Interviewer: The target is a collagen-like protein from Eubacteriales, possibly one domain of it: MAATVQVGTVTTGDSQTPAQVTNSGDENHAIFDFVIPKGEDGATGADGIIGPTGPTGATGPTGATGPTGAKGATGPTGPCCRADQLLAAYSTPPQPGTNGGALVFDMNALINGSSITHMAGSANIVIQQTGYYSVAFSATVAPVKNASLPASVTLSMRLQGTDVPGAAAIQVLHNSQSAENVALSQMIRVTTVPATLNIIGSGSSFLYSTASVSVIRIGDIS

The starting design is a 65-residue minibinder: SLSDDEKMAQVRQVAMKAMELMPSLSPKGRERLKNSFLKTLRKTKFAQFVEPIREMMDAYIDMLN

Modelled complex:
Amino acid sequence: MAATVQVGTVTTGDSQTPAQVTNSGDENHAIFDFVIPKGEDGATGADGIIGPTGPTGATGPTGATGPTGAKGATGPTGPCCRADQLLAAYSTPPQPGTNGGALVFDMNALINGSSITHMAGSANIVIQQTGYYSVAFSATVAPVKNASLPASVTLSMRLQGTDVPGAAAIQVLHNSQSAENVALSQMIRVTTVPATLNIIGSGSSFLYSTASVSVIRIGDIS
Amino acid sequence: SLSDDEKMAQVRQVAMKAMELMPSLSPKGRERLKNSFLKTLRKTKFAQFVEPIREMMDAYIDMLN
């Protein structure tokens, strides 16, 4: 049985409650519960949506099932379309990036089909089917604390460890408050699978945030 | 049994929740939340990831402070 860890509850204590994490599961199946103090930075009302009022009392017995009008299902729009092969992944909070390190995408917004796979929290997007693909990536980069400035950061797309031609962008961070956008896009031809696709940082150490990647399979190789 | 990449991905998911909460905390609260998270993580089958997660959280806290 594989070990697991997951988020449990997040609660707000009073202003004297220390911020803390506890495990309400066990060491093999951990459930991390978070408690934060009230009013630290005025995080007022976030997720404080009042639950719906309980249902009004049931009204009367269920009527007889009416005649089932089989409204025909809306017909499928034309046959012979393949399911779109899509991935969208992202990671919003600032994270450390290093020379030679791959950028991590902690969340999957969308996966459709089996040609493109990604485990949330991985830097690696895996192409499982040959074909042509479109890849778009963006993020914000910023200097680490006490960086030697100016700091140069290059982000490069790699397929199976090889730089994708034309898919690199450079930012030079001139001051400690710099926050600069990087965007890359490229079409790639994948002839051998499985193939690992990732974004590699090089140059100075940096922080990256609001990282987003999308991958779309365009079609077969003729 | 999961690969180390799969285990690290799970830990990062939980660590991202902790980091999501840090902007609403004082600098001392951020440090306290980090230390509590790492102490709790150390007592699980994921203890090998404490140091990489500490580095990630330290970098984020330094940016916030």

Where do they meet?

Designer: The binder's first two helices cover strands bearing target Val5, Val7, Val21, Phe32, Phe34 and Ile36. Helix 1 also reaches target Asp106 and Met119, while helix 3 lies by target Pro94 and Pro96. All structures and binding changes here are computed, with no measurement to confirm them. Each variant is compared with the template, the best design so far.

Interviewer: Would the binder replacements Val11 to Leu, Leu25 to Phe and Phe46 to Val hurt binding?

Designer: Yes, they're predicted to hurt. Leu11 gains packing on target Val5, and Phe25 trades target Glu40 for Ala19. Val46, however, gives up Phe46's coverage of target Ala3, Thr4 and Val5, which may outweigh the gains.

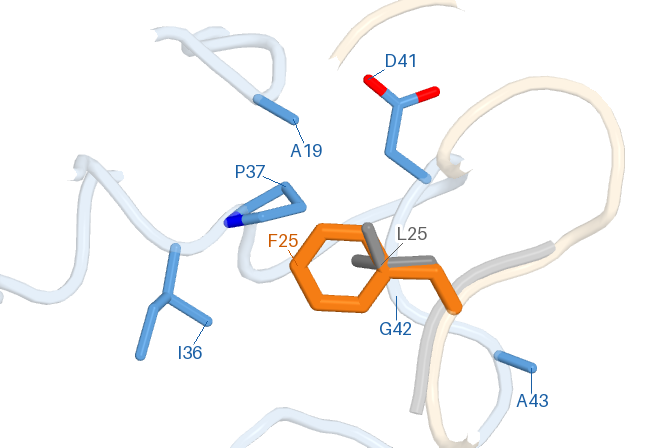
Leu25 to Phe near target Ala19, Ile36 and Pro37, with the old side chain gray, the new orange and target residues blue. In every panel, a dashed line is a polar contact in that particular model; the text counts only contacts that most of the models share.

Interviewer: Do Asp4 to Glu, Gln10 to Met, Leu21 to Gln and Arg42 to Glu undermine the template?

Designer: No, they improve predicted binding, and this becomes the template. Met10 exchanges a hydrogen bond to the target backbone for packing on target Thr4 and Val5, and binder Asp5 gains a hydrogen bond to target Ser122. These may offset Gln21 losing target Val10 and Phe34. Positions 4 and 42 make no lasting contact.

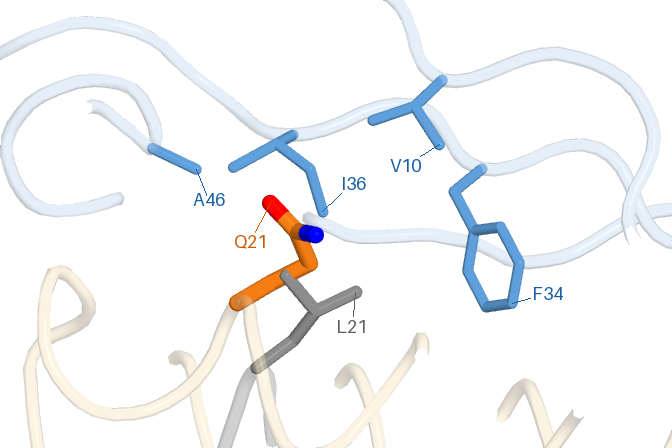
Leu21 to Gln beside target Val10, Phe34 and Ile36.

Interviewer: Do Asp5 to Leu, Gln13 to Leu, Val14 to Gln and Lys45 to Ser make the binder less effective?

Designer: Yes, far less effective in the prediction. The leucines cannot keep the side-chain hydrogen bonds to target Ser122 and the Asp106 backbone. Gln14 finds backbone partners but puts a polar amide against target Val5, Val7 and Phe32. Any of these could contribute.

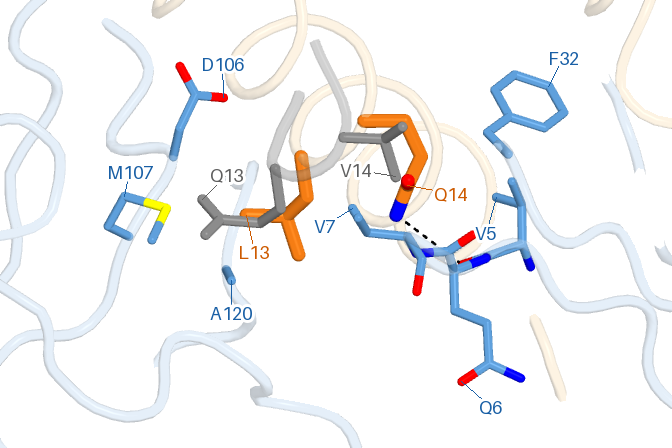
Val14 to Gln and Gln13 to Leu, with target Val5, Val7, Phe32 and Asp106.

Interviewer: Are Arg32 to Asp and Thr44 to Ser favourable?

Designer: They're predicted to be neutral, so the template stays. Position 32 only grazes target Pro18 and Ala19 with either charge. Ser44 loses threonine's packing on target Phe32, apparently at little cost.

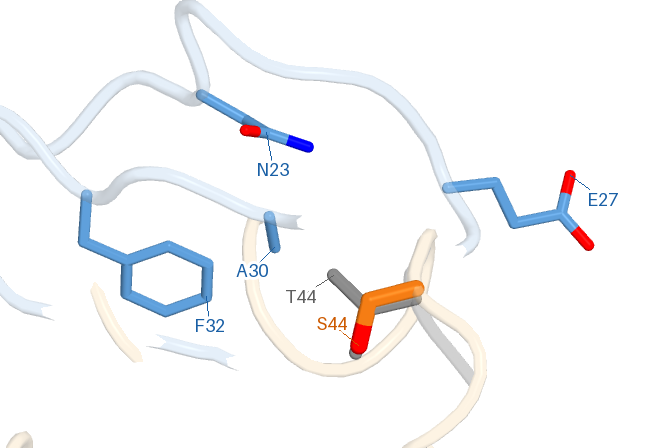
Thr44 to Ser near target Glu27 and Phe32.

Interviewer: What's the outcome of Glu6 to Ser and Val14 to Ala?

Designer: A predicted reduction in binding. Glu6 rests on target Met119, and Val14 nestles among target Val5, Gln6, Val7 and Phe32. Both shorter replacements hardly reach their partners, probably leaving the interface underfilled.

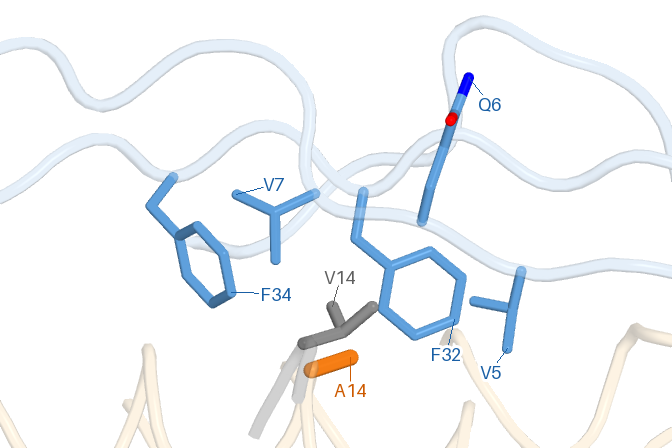
Val14 to Ala among target Val5, Val7, Phe32 and Phe34.

Interviewer: Would Leu2 to Met and Tyr60 to Ala disrupt binding?

Designer: Yes, modelled binding weakens. Met2 gains target Ala2, but position 60 exchanges a ring against target Pro93 for a methyl against Pro94. Aromatic rings suit proline surfaces, so that may matter, as may binder Asp5 losing its bond to target Ser122.

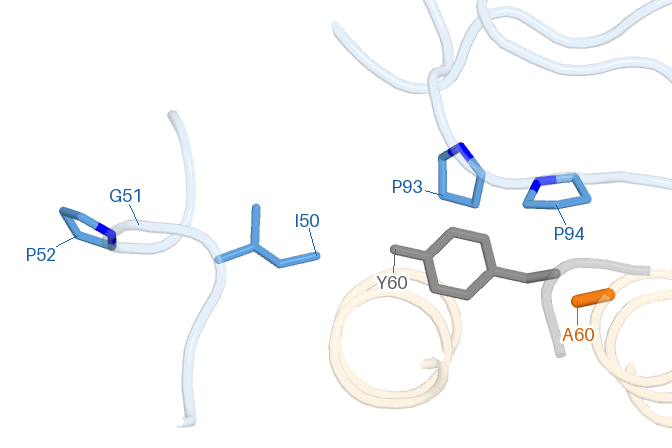
Tyr60 to Ala beside target Pro93 and Pro94.

Interviewer: Would Phe37 to Ile, Lys45 to Gln and Tyr60 to Phe hurt?

Designer: Yes, they're expected to. Ile37 still meets target Val21, Phe32 and Phe34, Gln45 keeps the backbone bond to target Glu27, and Phe60 retains target Pro93. Some packing is lost, but the contacts don't clearly explain the decline.

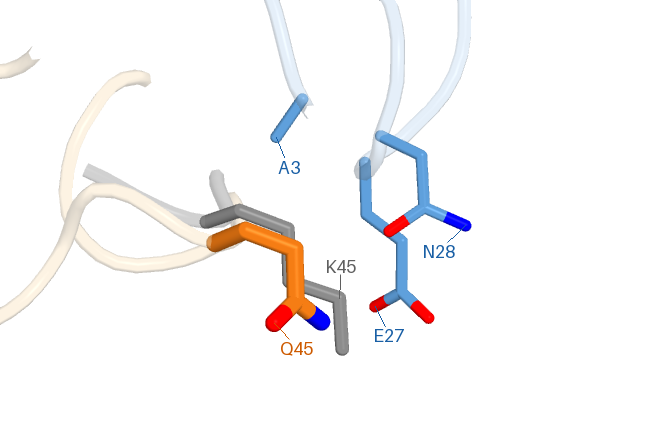
Lys45 to Gln near target Ala3, Glu27 and Asn28.

Interviewer: Do Leu25 to Met, Lys45 to Gly, Glu55 to Arg and Met56 to Ala undermine the template?

Designer: Yes, predicted binding falls. Met25 keeps target Pro37 and Arg55 gains target Pro96, but Gly45 loses all steady contact, including the backbone bond to target Glu27. Glycine's flexibility may loosen this binder loop.

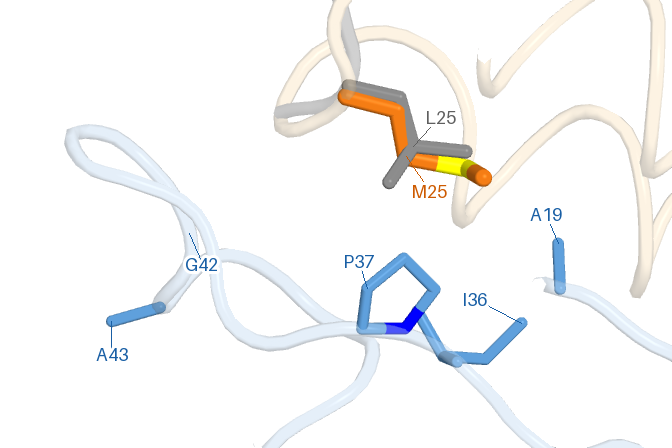
Leu25 to Met beside target Ile36 and Pro37.

Interviewer: Do Ala18 to Met, Ser24 to Gly, Lys45 to Asn and Met56 to Thr make it less effective?

Designer: No, it's predicted to be about equally effective, and the template stays. Met18 still meets target Phe34, while Asn45 preserves the backbone bond to target Glu27 and hydrogen-bonds to Asn28. Positions 24 and 56 remain marginal contacts.

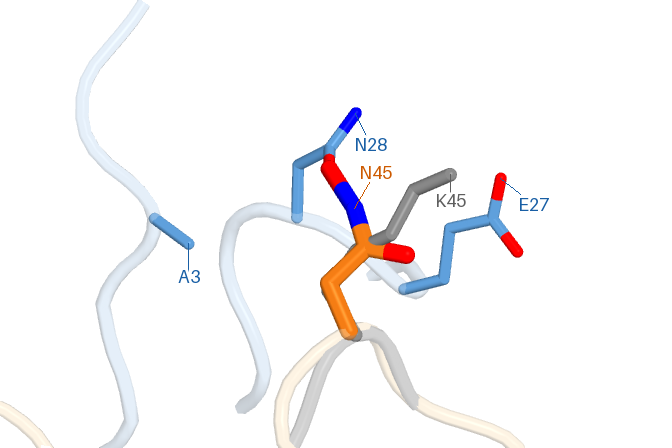
Lys45 to Asn near target Ala3, Glu27 and Asn28.

Interviewer: Are Ala9 to Arg and Phe37 to Tyr favourable?

Designer: No, the prediction is unfavourable. Tyr37 keeps the same partners. Ala9 fits against target Met119, Gly121 and Ser122, and bulky arginine may crowd that loop, since binder Asp5 and Glu6 also lose their hold there.

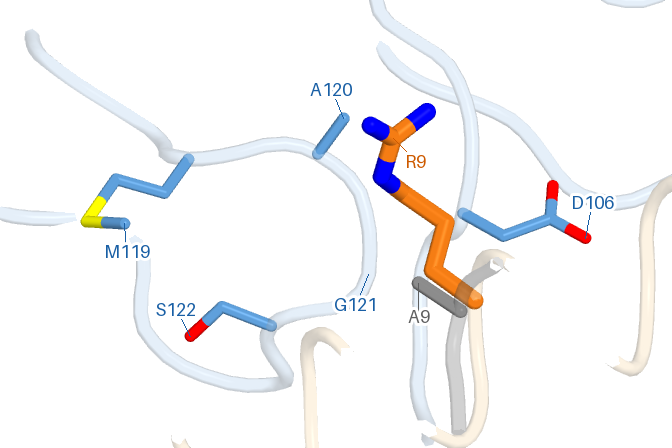
Ala9 to Arg beside target Met119, Ala120, Gly121 and Ser122.

Interviewer: What comes of Ala18 to Gly and Gln21 to Phe?

Designer: A predicted improvement, and both enter the template. Phe21 keeps target Ile36 and adds Val10, a nonpolar patch that plausibly suits a ring better than an amide. Gly18 largely withdraws from target Phe34, and its own effect isn't isolated.

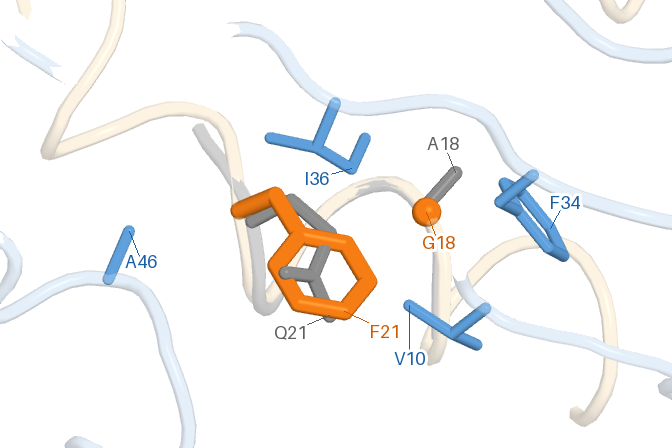
Gln21 to Phe and Ala18 to Gly, with target Val10, Phe34 and Ile36.

Interviewer: Would Asp5 to Ser and Glu55 to Ala disrupt binding?

Designer: Yes, the computed loss is large. Ser5 drops the hydrogen bond to target Ser122, and binder Ala9 loses that residue too. Position 55 only skims target Pro96 either way, so Asp5's removal is the likelier cause.

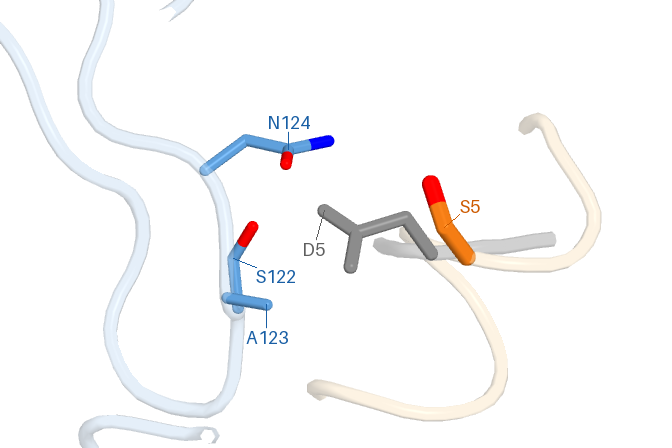
Asp5 to Ser near target Ser122, Ala123 and Asn124.

Interviewer: Would Lys45 to Thr and Phe46 to Leu hurt?

Designer: No real effect is predicted, and neither is kept. Thr45 maintains the backbone bond to target Glu27. Leu46 loses target Thr4 but, unlike the earlier valine, still covers Ala3 and Val5, which may suffice.

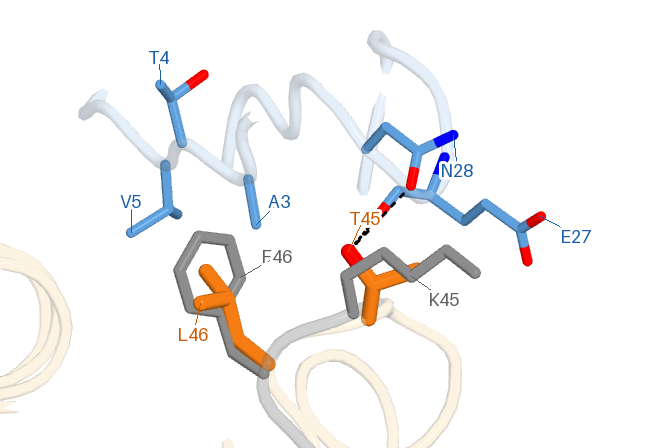
Lys45 to Thr and Phe46 to Leu, with target Ala3, Val5, Glu27 and Asn28.

Interviewer: Do Gln13 to Glu, Val14 to Ile and Leu25 to Met undermine the template?

Designer: Yes, predicted binding drops sharply. Ile14 and Met25 add packing, but Glu13 loses target Asp106 and Ala120, the binder shifts, and its Ala9 leaves the target loop. Repulsion between Glu13 and target Asp106 is a plausible cause.

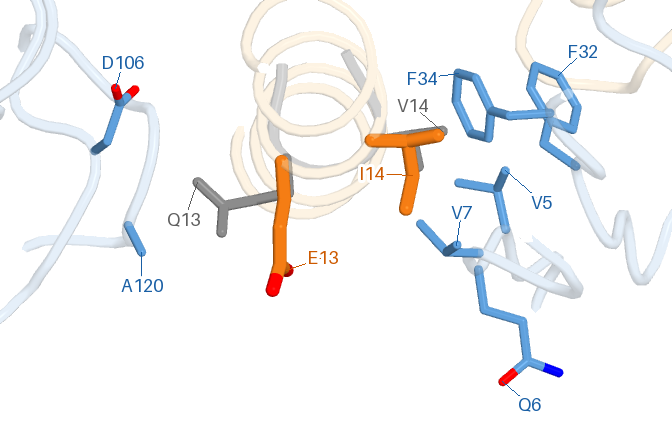
Val14 to Ile and Gln13 to Glu, with target Val5, Phe32, Asp106 and Ala120.

Interviewer: Do Ala15 to Met, Lys45 to Gln and Met56 to Ser make it less effective?

Designer: No, more effective by prediction, and all are kept. Ser56 turns a glancing contact into a hydrogen bond with target Gln95, and binder Gln13 switches its bond from the backbone of target Asp106 to that of Ala120. Gln45 retains the backbone bond to target Glu27, while Met15 makes no lasting contact. The credit can't be divided.

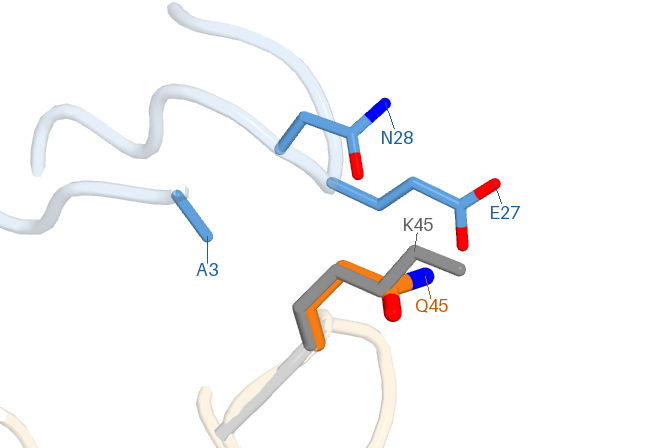
Lys45 to Gln beside target Ala3, Glu27 and Asn28.

Interviewer: Which design is best overall?

Designer: That variant, predicted to bind far better than the start. It carries Glu4, Met10, Met15, Gly18, Phe21, Glu42, Gln45 and Ser56: SLSEDEKMAMVRQVMMKGMEFMPSLSPKGRERLKNSFLKTLEKTQFAQFVEPIRESMDAYIDMLN

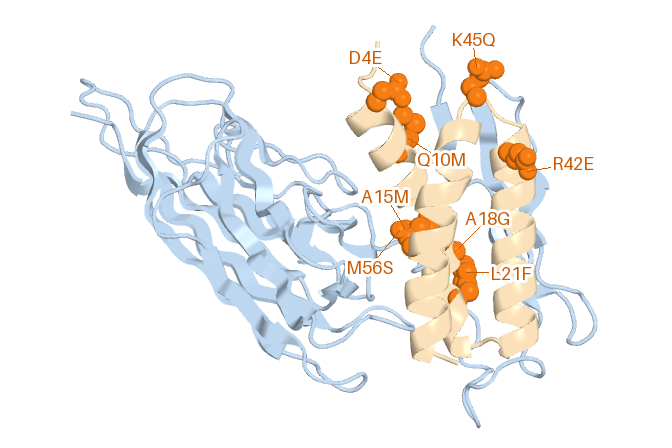
The final complex, with the target pale blue, the binder pale orange and side chains that differ from the start as orange spheres.

Interviewer: What does this target want from a binder?

Designer: Because replacements come in groups, single positions are a matter of inference. The predictions favour nonpolar cover for the target's strands, from binder Val14, Phe21, Phe37 and either Phe or Leu at 46. They favour small Ala9 against the target's Gly121 loop, and Tyr60 on its prolines.

The favoured polar anchors are Asp5 to target Ser122, Arg12 in a salt bridge with target Asp106, neutral Gln13 to the target backbone, and perhaps Ser56 to target Gln95. Position 45 accepts several polar side chains that preserve its backbone bond.

The predictions argue against removing Asp5, bulk at 9, negative charge at 13, a smaller or polar residue at 14, glycine at 45 and valine at 46.